# Mutations in a nanobody modeled against a Novosphingobium GFA family protein

The target was a GFA family protein from an unclassified Novosphingobium. Its site combined largely aliphatic and aromatic strand residues with a loop of glycine, leucine and proline.

Target sequence: MATARCSCGQLSLEVEGEPVLNALCHCSDCRRRTGSAFGWQAYFLEAQVSPPSGQSKARSVPVAEPQTRHFCTECGTTLWWTQGLGPGLIGVPGGAFEANALEEPNASYRDENRCSWLSIPGGWTVYP

Starting nanobody (VHH) sequence: EVQLVESGGGLVQAGGSLRLSCVASGIDISKHIMAWYRQPPGNERDWVATIARGATIYADSVKGRFTVSRDNAKNTLYLQMNSLEPEDTATYYCWDFPANIWGQGTLVTVSS

Predicted complex (target, then binder):
Amino acid sequence: MATARCSCGQLSLEVEGEPVLNALCHCSDCRRRTGSAFGWQAYFLEAQVSPPSGQSKARSVPVAEPQTRHFCTECGTTLWWTQGLGPGLIGVPGGAFEANALEEPNASYRDENRCSWLSIPGGWTVYP
Amino acid sequence: EVQLVESGGGLVQAGGSLRLSCVASGIDISKHIMAWYRQPPGNERDWVATIARGATIYADSVKGRFTVSRDNAKNTLYLQMNSLEPEDTATYYCWDFPANIWGQGTLVTVSS
């Protein structure tokens, strides 16, 4: 069992087991929405996720695949998202967990957009 | 470079069975979330089933009749459809996430 928390700590989400998809995405949306070199995307089945604690709001975002992003009302951290294509899946930023709480990602998506100073560990599957 | 190709559709009588295949290339399906959707004539695509790592989940309308599975050695996703009903008539698509790639679809027609 692991806990994801927003920056200020008031919004939290508990998960059981490992994510069913655990990857980095280097697309421009993931970099812009996170303000980071990539988005670390951990997906869980709804049954793996306990009801959240704290106060959140939701916003539908018209990206290439529309998402509903749930964010902390106090600090603005997006703590989970859902998509119309993929019922029963919850996306959670891997960085919202304590270090080493999740297993290492195993894939790098949109890798052609990866910042040149960033190296991907060996053994991962790399997609352009 | 990622491709999904469905096959196995056809005409079947109500009460019959059919197995659909989706052959993937350019991805390792064992590491991805894969799903089946269907589009009945004149309607929007409806979710049918998802397989993710070691778990499967099903739409209520097909639970107990359909089984999703995969063969990692053949990089192939399957949908076993039993006890087919005329309402199951649709074009069936496989879908990969996170690539967000669809196959071309395979038509299933269930006659009374």
């Amino acid at each position: 069992m692991a806990t994801a928390r927003c920056s200020c700590g008031q919004l939290s989400l508990e998960v059981e087991g490992e994510p069913v998809l655990n990857a980095l995405c280097h697309c421009s949306d993931c970099r812009r929405r996170t303000g980071s070199a990539f988005g670390w995307q951990a997906y869980f089945l709804e049954a793996q996720v306990s009801p959240p604690s704290g106060q959140s709001k939701a916003r539908s975002v018209p990206v290439a695949e529309p998402q509903t992003r749930h964010f902390c009302t106090e600090c603005g951290t997006t703590l989970w998202w859902t998509q119309g294509l993929g019922p029963g899946l919850i996306g959670v930023p891997g960085g919202a967990f304590e270090a080493n709480a999740l297993e290492e990602p195993n894939a790098s998506y949109r890798d052609e957009n990866r910042c040149s100073w960033l190296s991907i560990p060996g053994g991962w599957t790399v997609y352009p | 470079e990622v491709q999904l190709v469905e096959s196995g559709g056809g005409l079947v009588q109500a009460g019959g069975s059919l197995r659909l295949s989706c052959v993937a290339s350019g991805i390792d399906i064992s590491k991805h979330i894969m799903a089946w959707y269907r589009q009945p004539p004149g309607n929007e695509r409806d979710w049918v089933a998802t397989i993710a790592r070691g778990a499967t989940i099903y739409a209520d309308s097909v639970k107990g009749r359909f089984t999703v599975s995969r063969d990692n050695a053949k990089n192939t996703l399957y949908l076993q459809m039993n006890s087919l009903e005329p309402e199951d008539t649709a074009t069936y698509y496989c879908w990969d996430f996170p690539a967000n790639i669809w196959g071309q679809g395979t038509l299933v027609t269930v006659s009374s």

Residues were numbered sequentially along each chain, not by an antibody scheme. All structures and effects came from comparing computed models, not from measurement. Each variant was built on the best design so far, the reference, and its mutations were dropped unless stated otherwise.

## K31I/R53E

When modeled, K31I/R53E appeared to impair binding. Binder K31 had hydrogen-bonded to target T125, while binder R53 had bonded to the target's P19 backbone, packed against V20 and paired with E103. Both replacements only grazed the target. Charge reversal near E103 may have contributed, but was not tested alone.

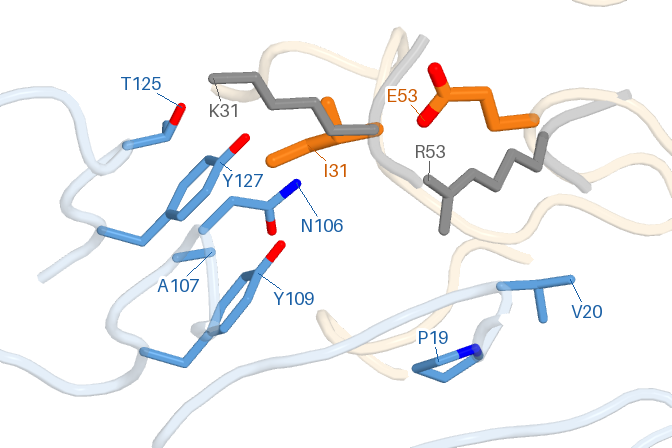
K31I/R53E near target P19, V20 and T125, with old side chains gray, new ones orange and target residues blue. Each close-up shows one of several predicted models, with close polar atoms joined by dashes; the description keeps to bonds found in a majority of the models.

## A52W/I57H

After A52W/I57H, the nanobody was predicted to bind far more loosely. Binder A52 had rested against target V20, and binder I57 had skimmed target P87 and G88. The variant could not be placed reliably, leaving crowding by tryptophan as one possible cause.

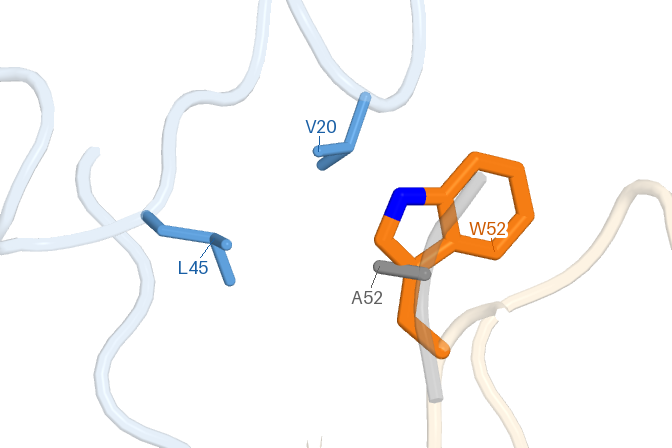
A52W with target V20 and L45.

## H32V

The H32V variant's predicted grip was essentially unchanged. In CDR1, histidine had packed against and hydrogen-bonded to target Y109 and Y127. Valine hardly reached either, suggesting that those contacts were dispensable.

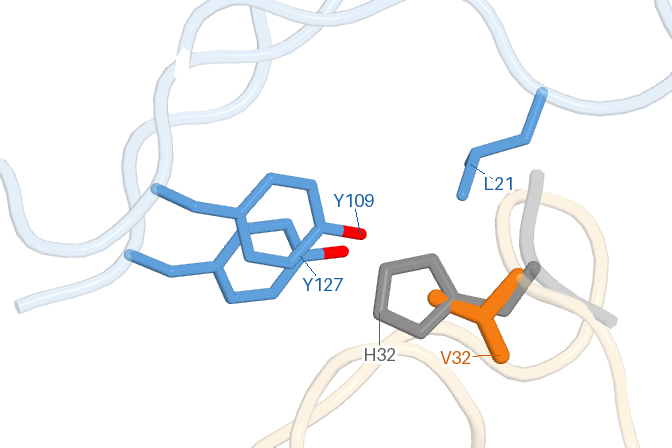
H32V with target L21, Y109 and Y127.

## H32R/I57V

In the model, H32R/I57V appeared to weaken binding. Arginine kept the hydrogen bonds to target Y109 and Y127 but lost the packing on Y109, while valine gained contact with target L45. These changes did not clearly explain the decline.

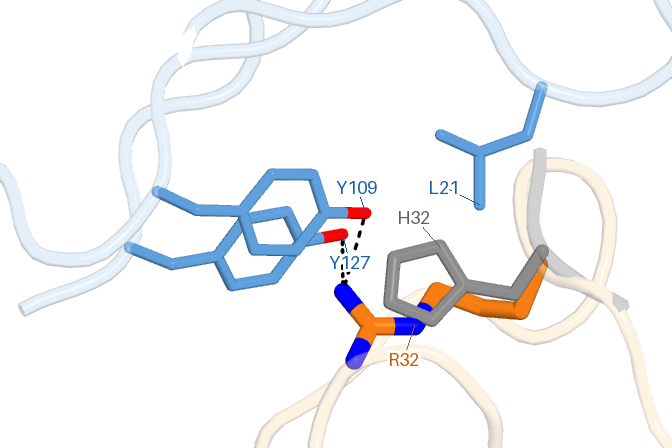
H32R with target L21, Y109 and Y127.

## I27M/A52Q

With I27M/A52Q, much looser binding was expected. Binder I27 had lain against target Y127, and binder A52 against target V20. No dependable arrangement emerged, as with the earlier variant that enlarged position 52.

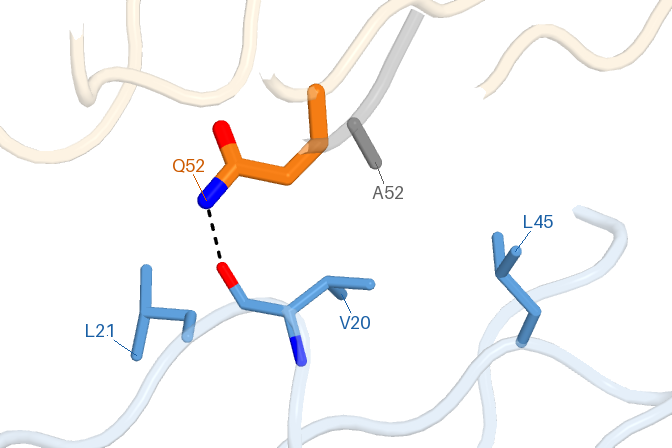
A52Q with target V20, L21 and L45.

## P98L/N100I

The computed grip of P98L/N100I was about that of the reference. In CDR3, leucine preserved proline's packing against target L21 and Y109, and position 100 remained peripheral. Elsewhere, binder F97 gained target L89, while contacts with target T125 and G86 were lost.

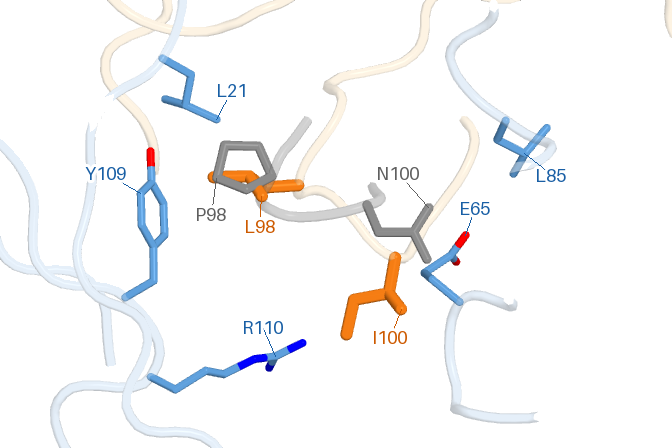
P98L/N100I with target L21, E65, L85, Y109 and R110.

## I57L/W95L

Modeling indicated that I57L/W95L enhanced binding, and it became the reference. Binder L57 packed against target G88, which isoleucine had only brushed, and binder L95 kept target L85 but lost G86. Binder F97 gained target L85 and L89, and binder V2 reached target Y127, although the hydrogen bond to target T125 disappeared. Better nonpolar packing was plausible, but neither mutation could be credited alone.

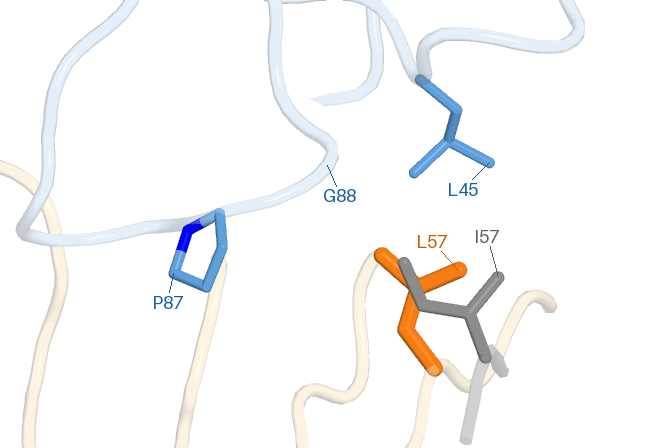
I57L with target L45, P87 and G88.

## A99L

After A99L, the nanobody was predicted to bind more tightly, and the mutation was carried forward. Alanine in CDR3 had packed only against target Y109, whereas leucine spanned Y109 and Y127. Covering both aromatic rings probably outweighed the loss of binder V2's contact with target Y127.

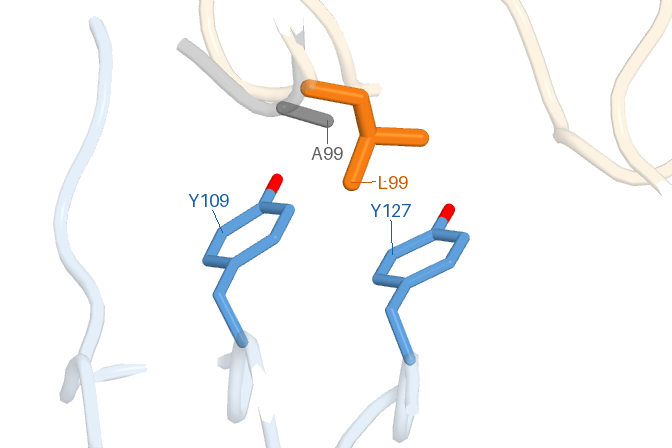
A99L with target Y109 and Y127.

## L57H

The L57H variant's modeled grip was far looser. In CDR2, leucine had contacted target L45 and G88, but histidine kept only L45. Binder F97 also lost target L85 and G86. A rigid, polar ring apparently suited this nonpolar patch poorly.

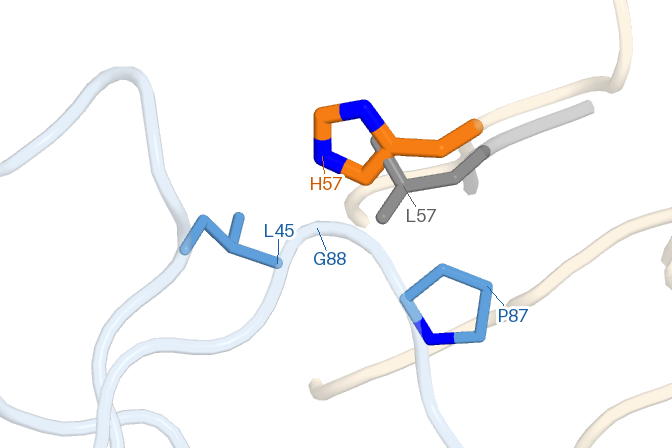
L57H with target L45, P87 and G88.

## L95W/P98N

When modeled, L95W/P98N appeared to strengthen binding, and both mutations entered the reference. The restored tryptophan regained target G86 alongside L85. Asparagine kept proline's packing against target L21 and Y109 and added a hydrogen bond to Y109. Either gain may have offset the contacts lost between binder I27 and target Y127 and between binder F97 and target L85.

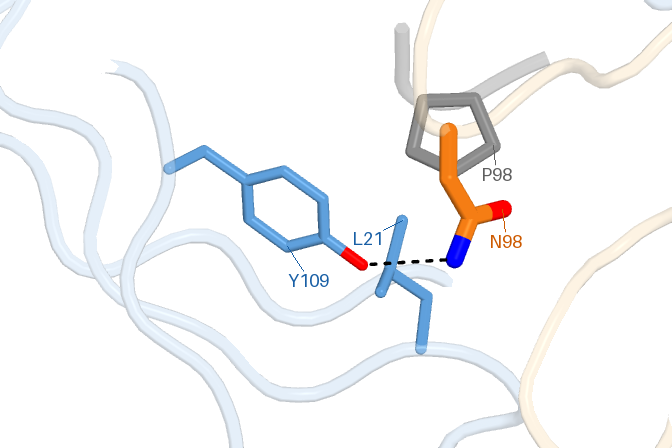
P98N with target L21 and Y109.

## I33V/F97M

Following I33V/F97M, looser binding was predicted. Binder I33 had covered target V20, L21 and L89, but valine held only V20. Binder F97 had reached target L21, Y43, Q83, G86 and L89, but methionine held only Y43 and L89. Both mutations thinned the central hydrophobic packing, the likely cause.

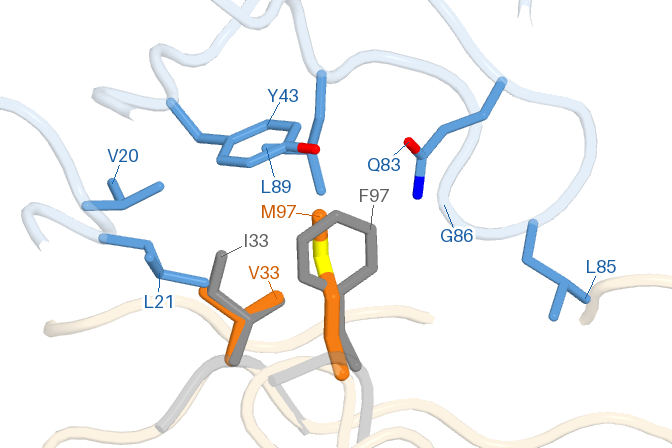
I33V/F97M with target V20, L21, Y43, Q83 and L89.

## G26E/L57I

The predicted grip of G26E/L57I was no tighter or looser than before. Binder position 26 made no lasting contact as either residue. Isoleucine only skirted target L45 and G88, where leucine had packed, suggesting that this closer fit mattered little here.

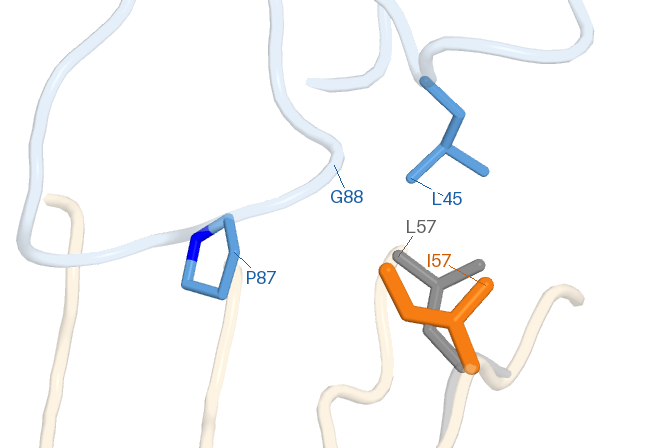
L57I with target L45, P87 and G88.

## A52N

In the model, A52N appeared to impair binding severely. Asparagine still met target V20, but binder I33 lost target L21, and binder R53 lost both the target's P19 backbone and V20. The larger, polar side chain probably displaced its neighbors from the strand.

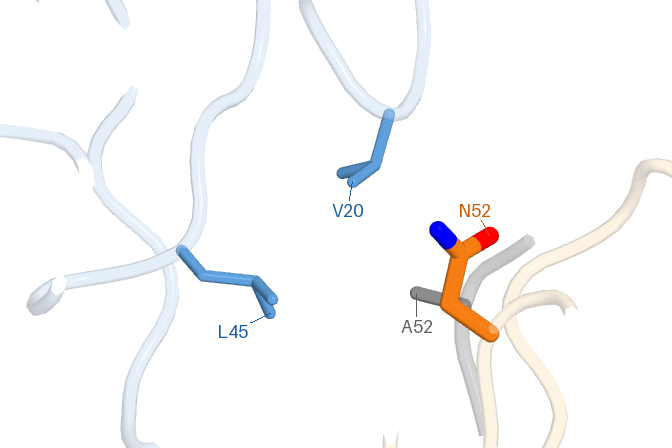
A52N with target V20 and L45.

## I27L

After I27L, the nanobody was expected to bind much as before. Leucine settled against target Y127, which isoleucine scarcely touched in the reference, but this added CDR1 contact brought no evident benefit.

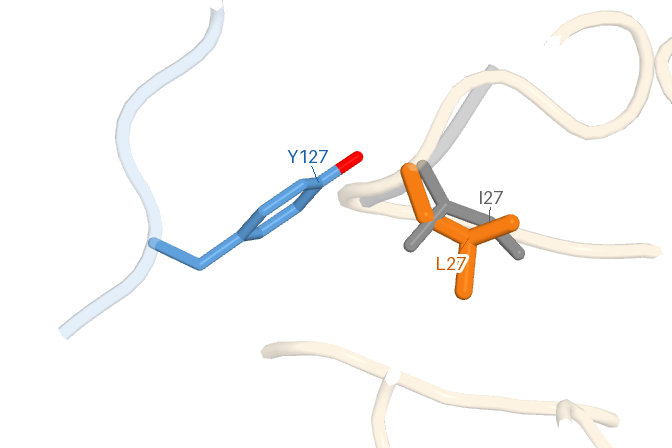
I27L with target Y127.

## I33W/A52K

The I33W/A52K variant's computed grip was much looser. Binder I33 and A52 had shared target V20, with the isoleucine also covering target L21 and L89. The new complex was too uncertain to assign contacts, although two bulky replacements may well have overfilled this space.

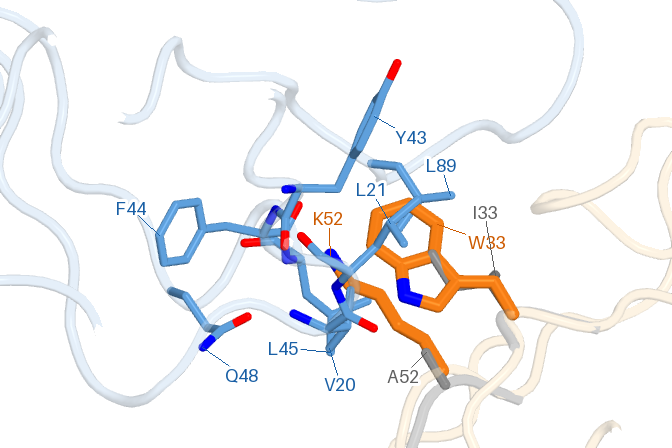
I33W/A52K laid onto the reference pose, with target V20, L21, L45 and L89.

## R53K/L99R

Modeling suggested that R53K/L99R left binding largely unaffected. Lysine reproduced the hydrogen bond to the target's P19 backbone and the packing on V20. Arginine lay against target Y109 and Y127 as leucine had, consistent with reach mattering more than charge at binder position 99.

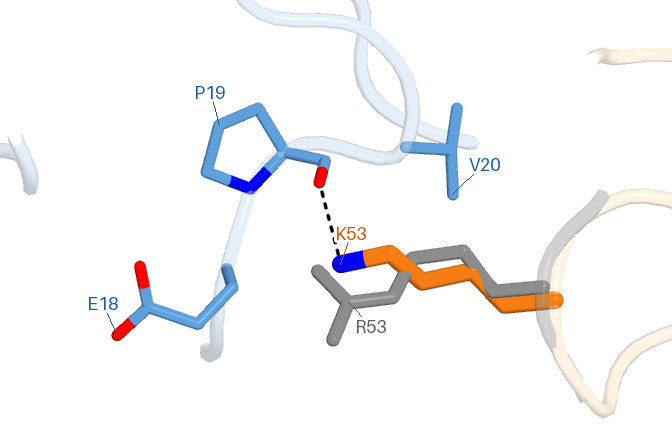
R53K with target E18, P19 and V20.

## K31L/N98V

With K31L/N98V, the nanobody was predicted to bind more loosely. Leucine reached target N106, where lysine had lacked a stable partner. Valine kept asparagine's packing but could not replace its hydrogen bond to target Y109. CDR1 gained contacts with target Y109 and Y127, yet binder I33 lost target V20 and binder L99 lost target Y127. The losses apparently dominated, though neither mutation was isolated.

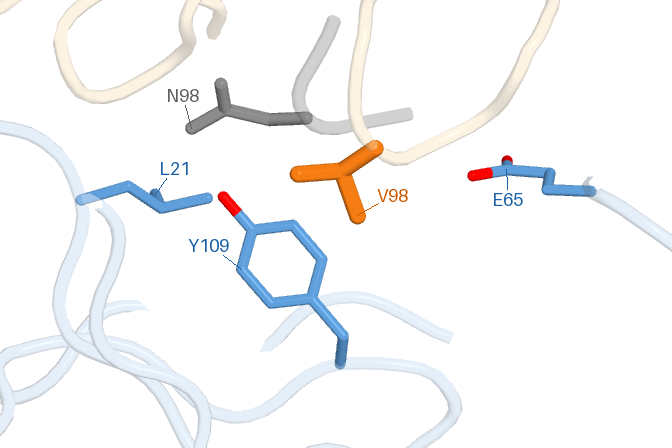
N98V with target L21, E65 and Y109.

## I57L/P98N/A99L and the preferences of the site

The best design carried I57L/P98N/A99L, with position 95 back to tryptophan. Its interface was modeled with confidence, and its predicted binding was far better than that of the starting nanobody.

Final sequence: EVQLVESGGGLVQAGGSLRLSCVASGIDISKHIMAWYRQPPGNERDWVATIARGATLYADSVKGRFTVSRDNAKNTLYLQMNSLEPEDTATYYCWDFNLNIWGQGTLVTVSS

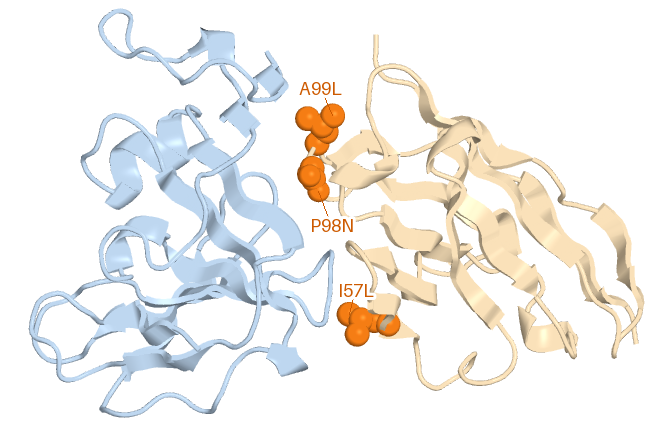
The final complex, with the target pale blue, the binder pale orange and the I57L/P98N/A99L side chains as orange spheres.

The predictions favored a hydrophobic center, with binder I33 and the aromatic F97 covering target V20, L21, Y43 and L89. Binder Y37, W47, W95 and W102 lined the target's L85 to P87 loop, although only position 95 among them was varied. At target Y109 and Y127, the models preferred a long side chain at binder position 99, the only gain shown by a single mutation, and possibly a hydrogen-bonding asparagine at 98.

In the binder's CDR2, they favored a small alanine at 52, arginine or lysine at 53 to reach the target backbone, and leucine or isoleucine at 57. The clearest changes to avoid were histidine at 57 and enlargement of 52, which accompanied a large predicted loss every time. Paired mutations also argued, less directly, against an acidic residue at 53 and against trimming the side chains at 33 and 97.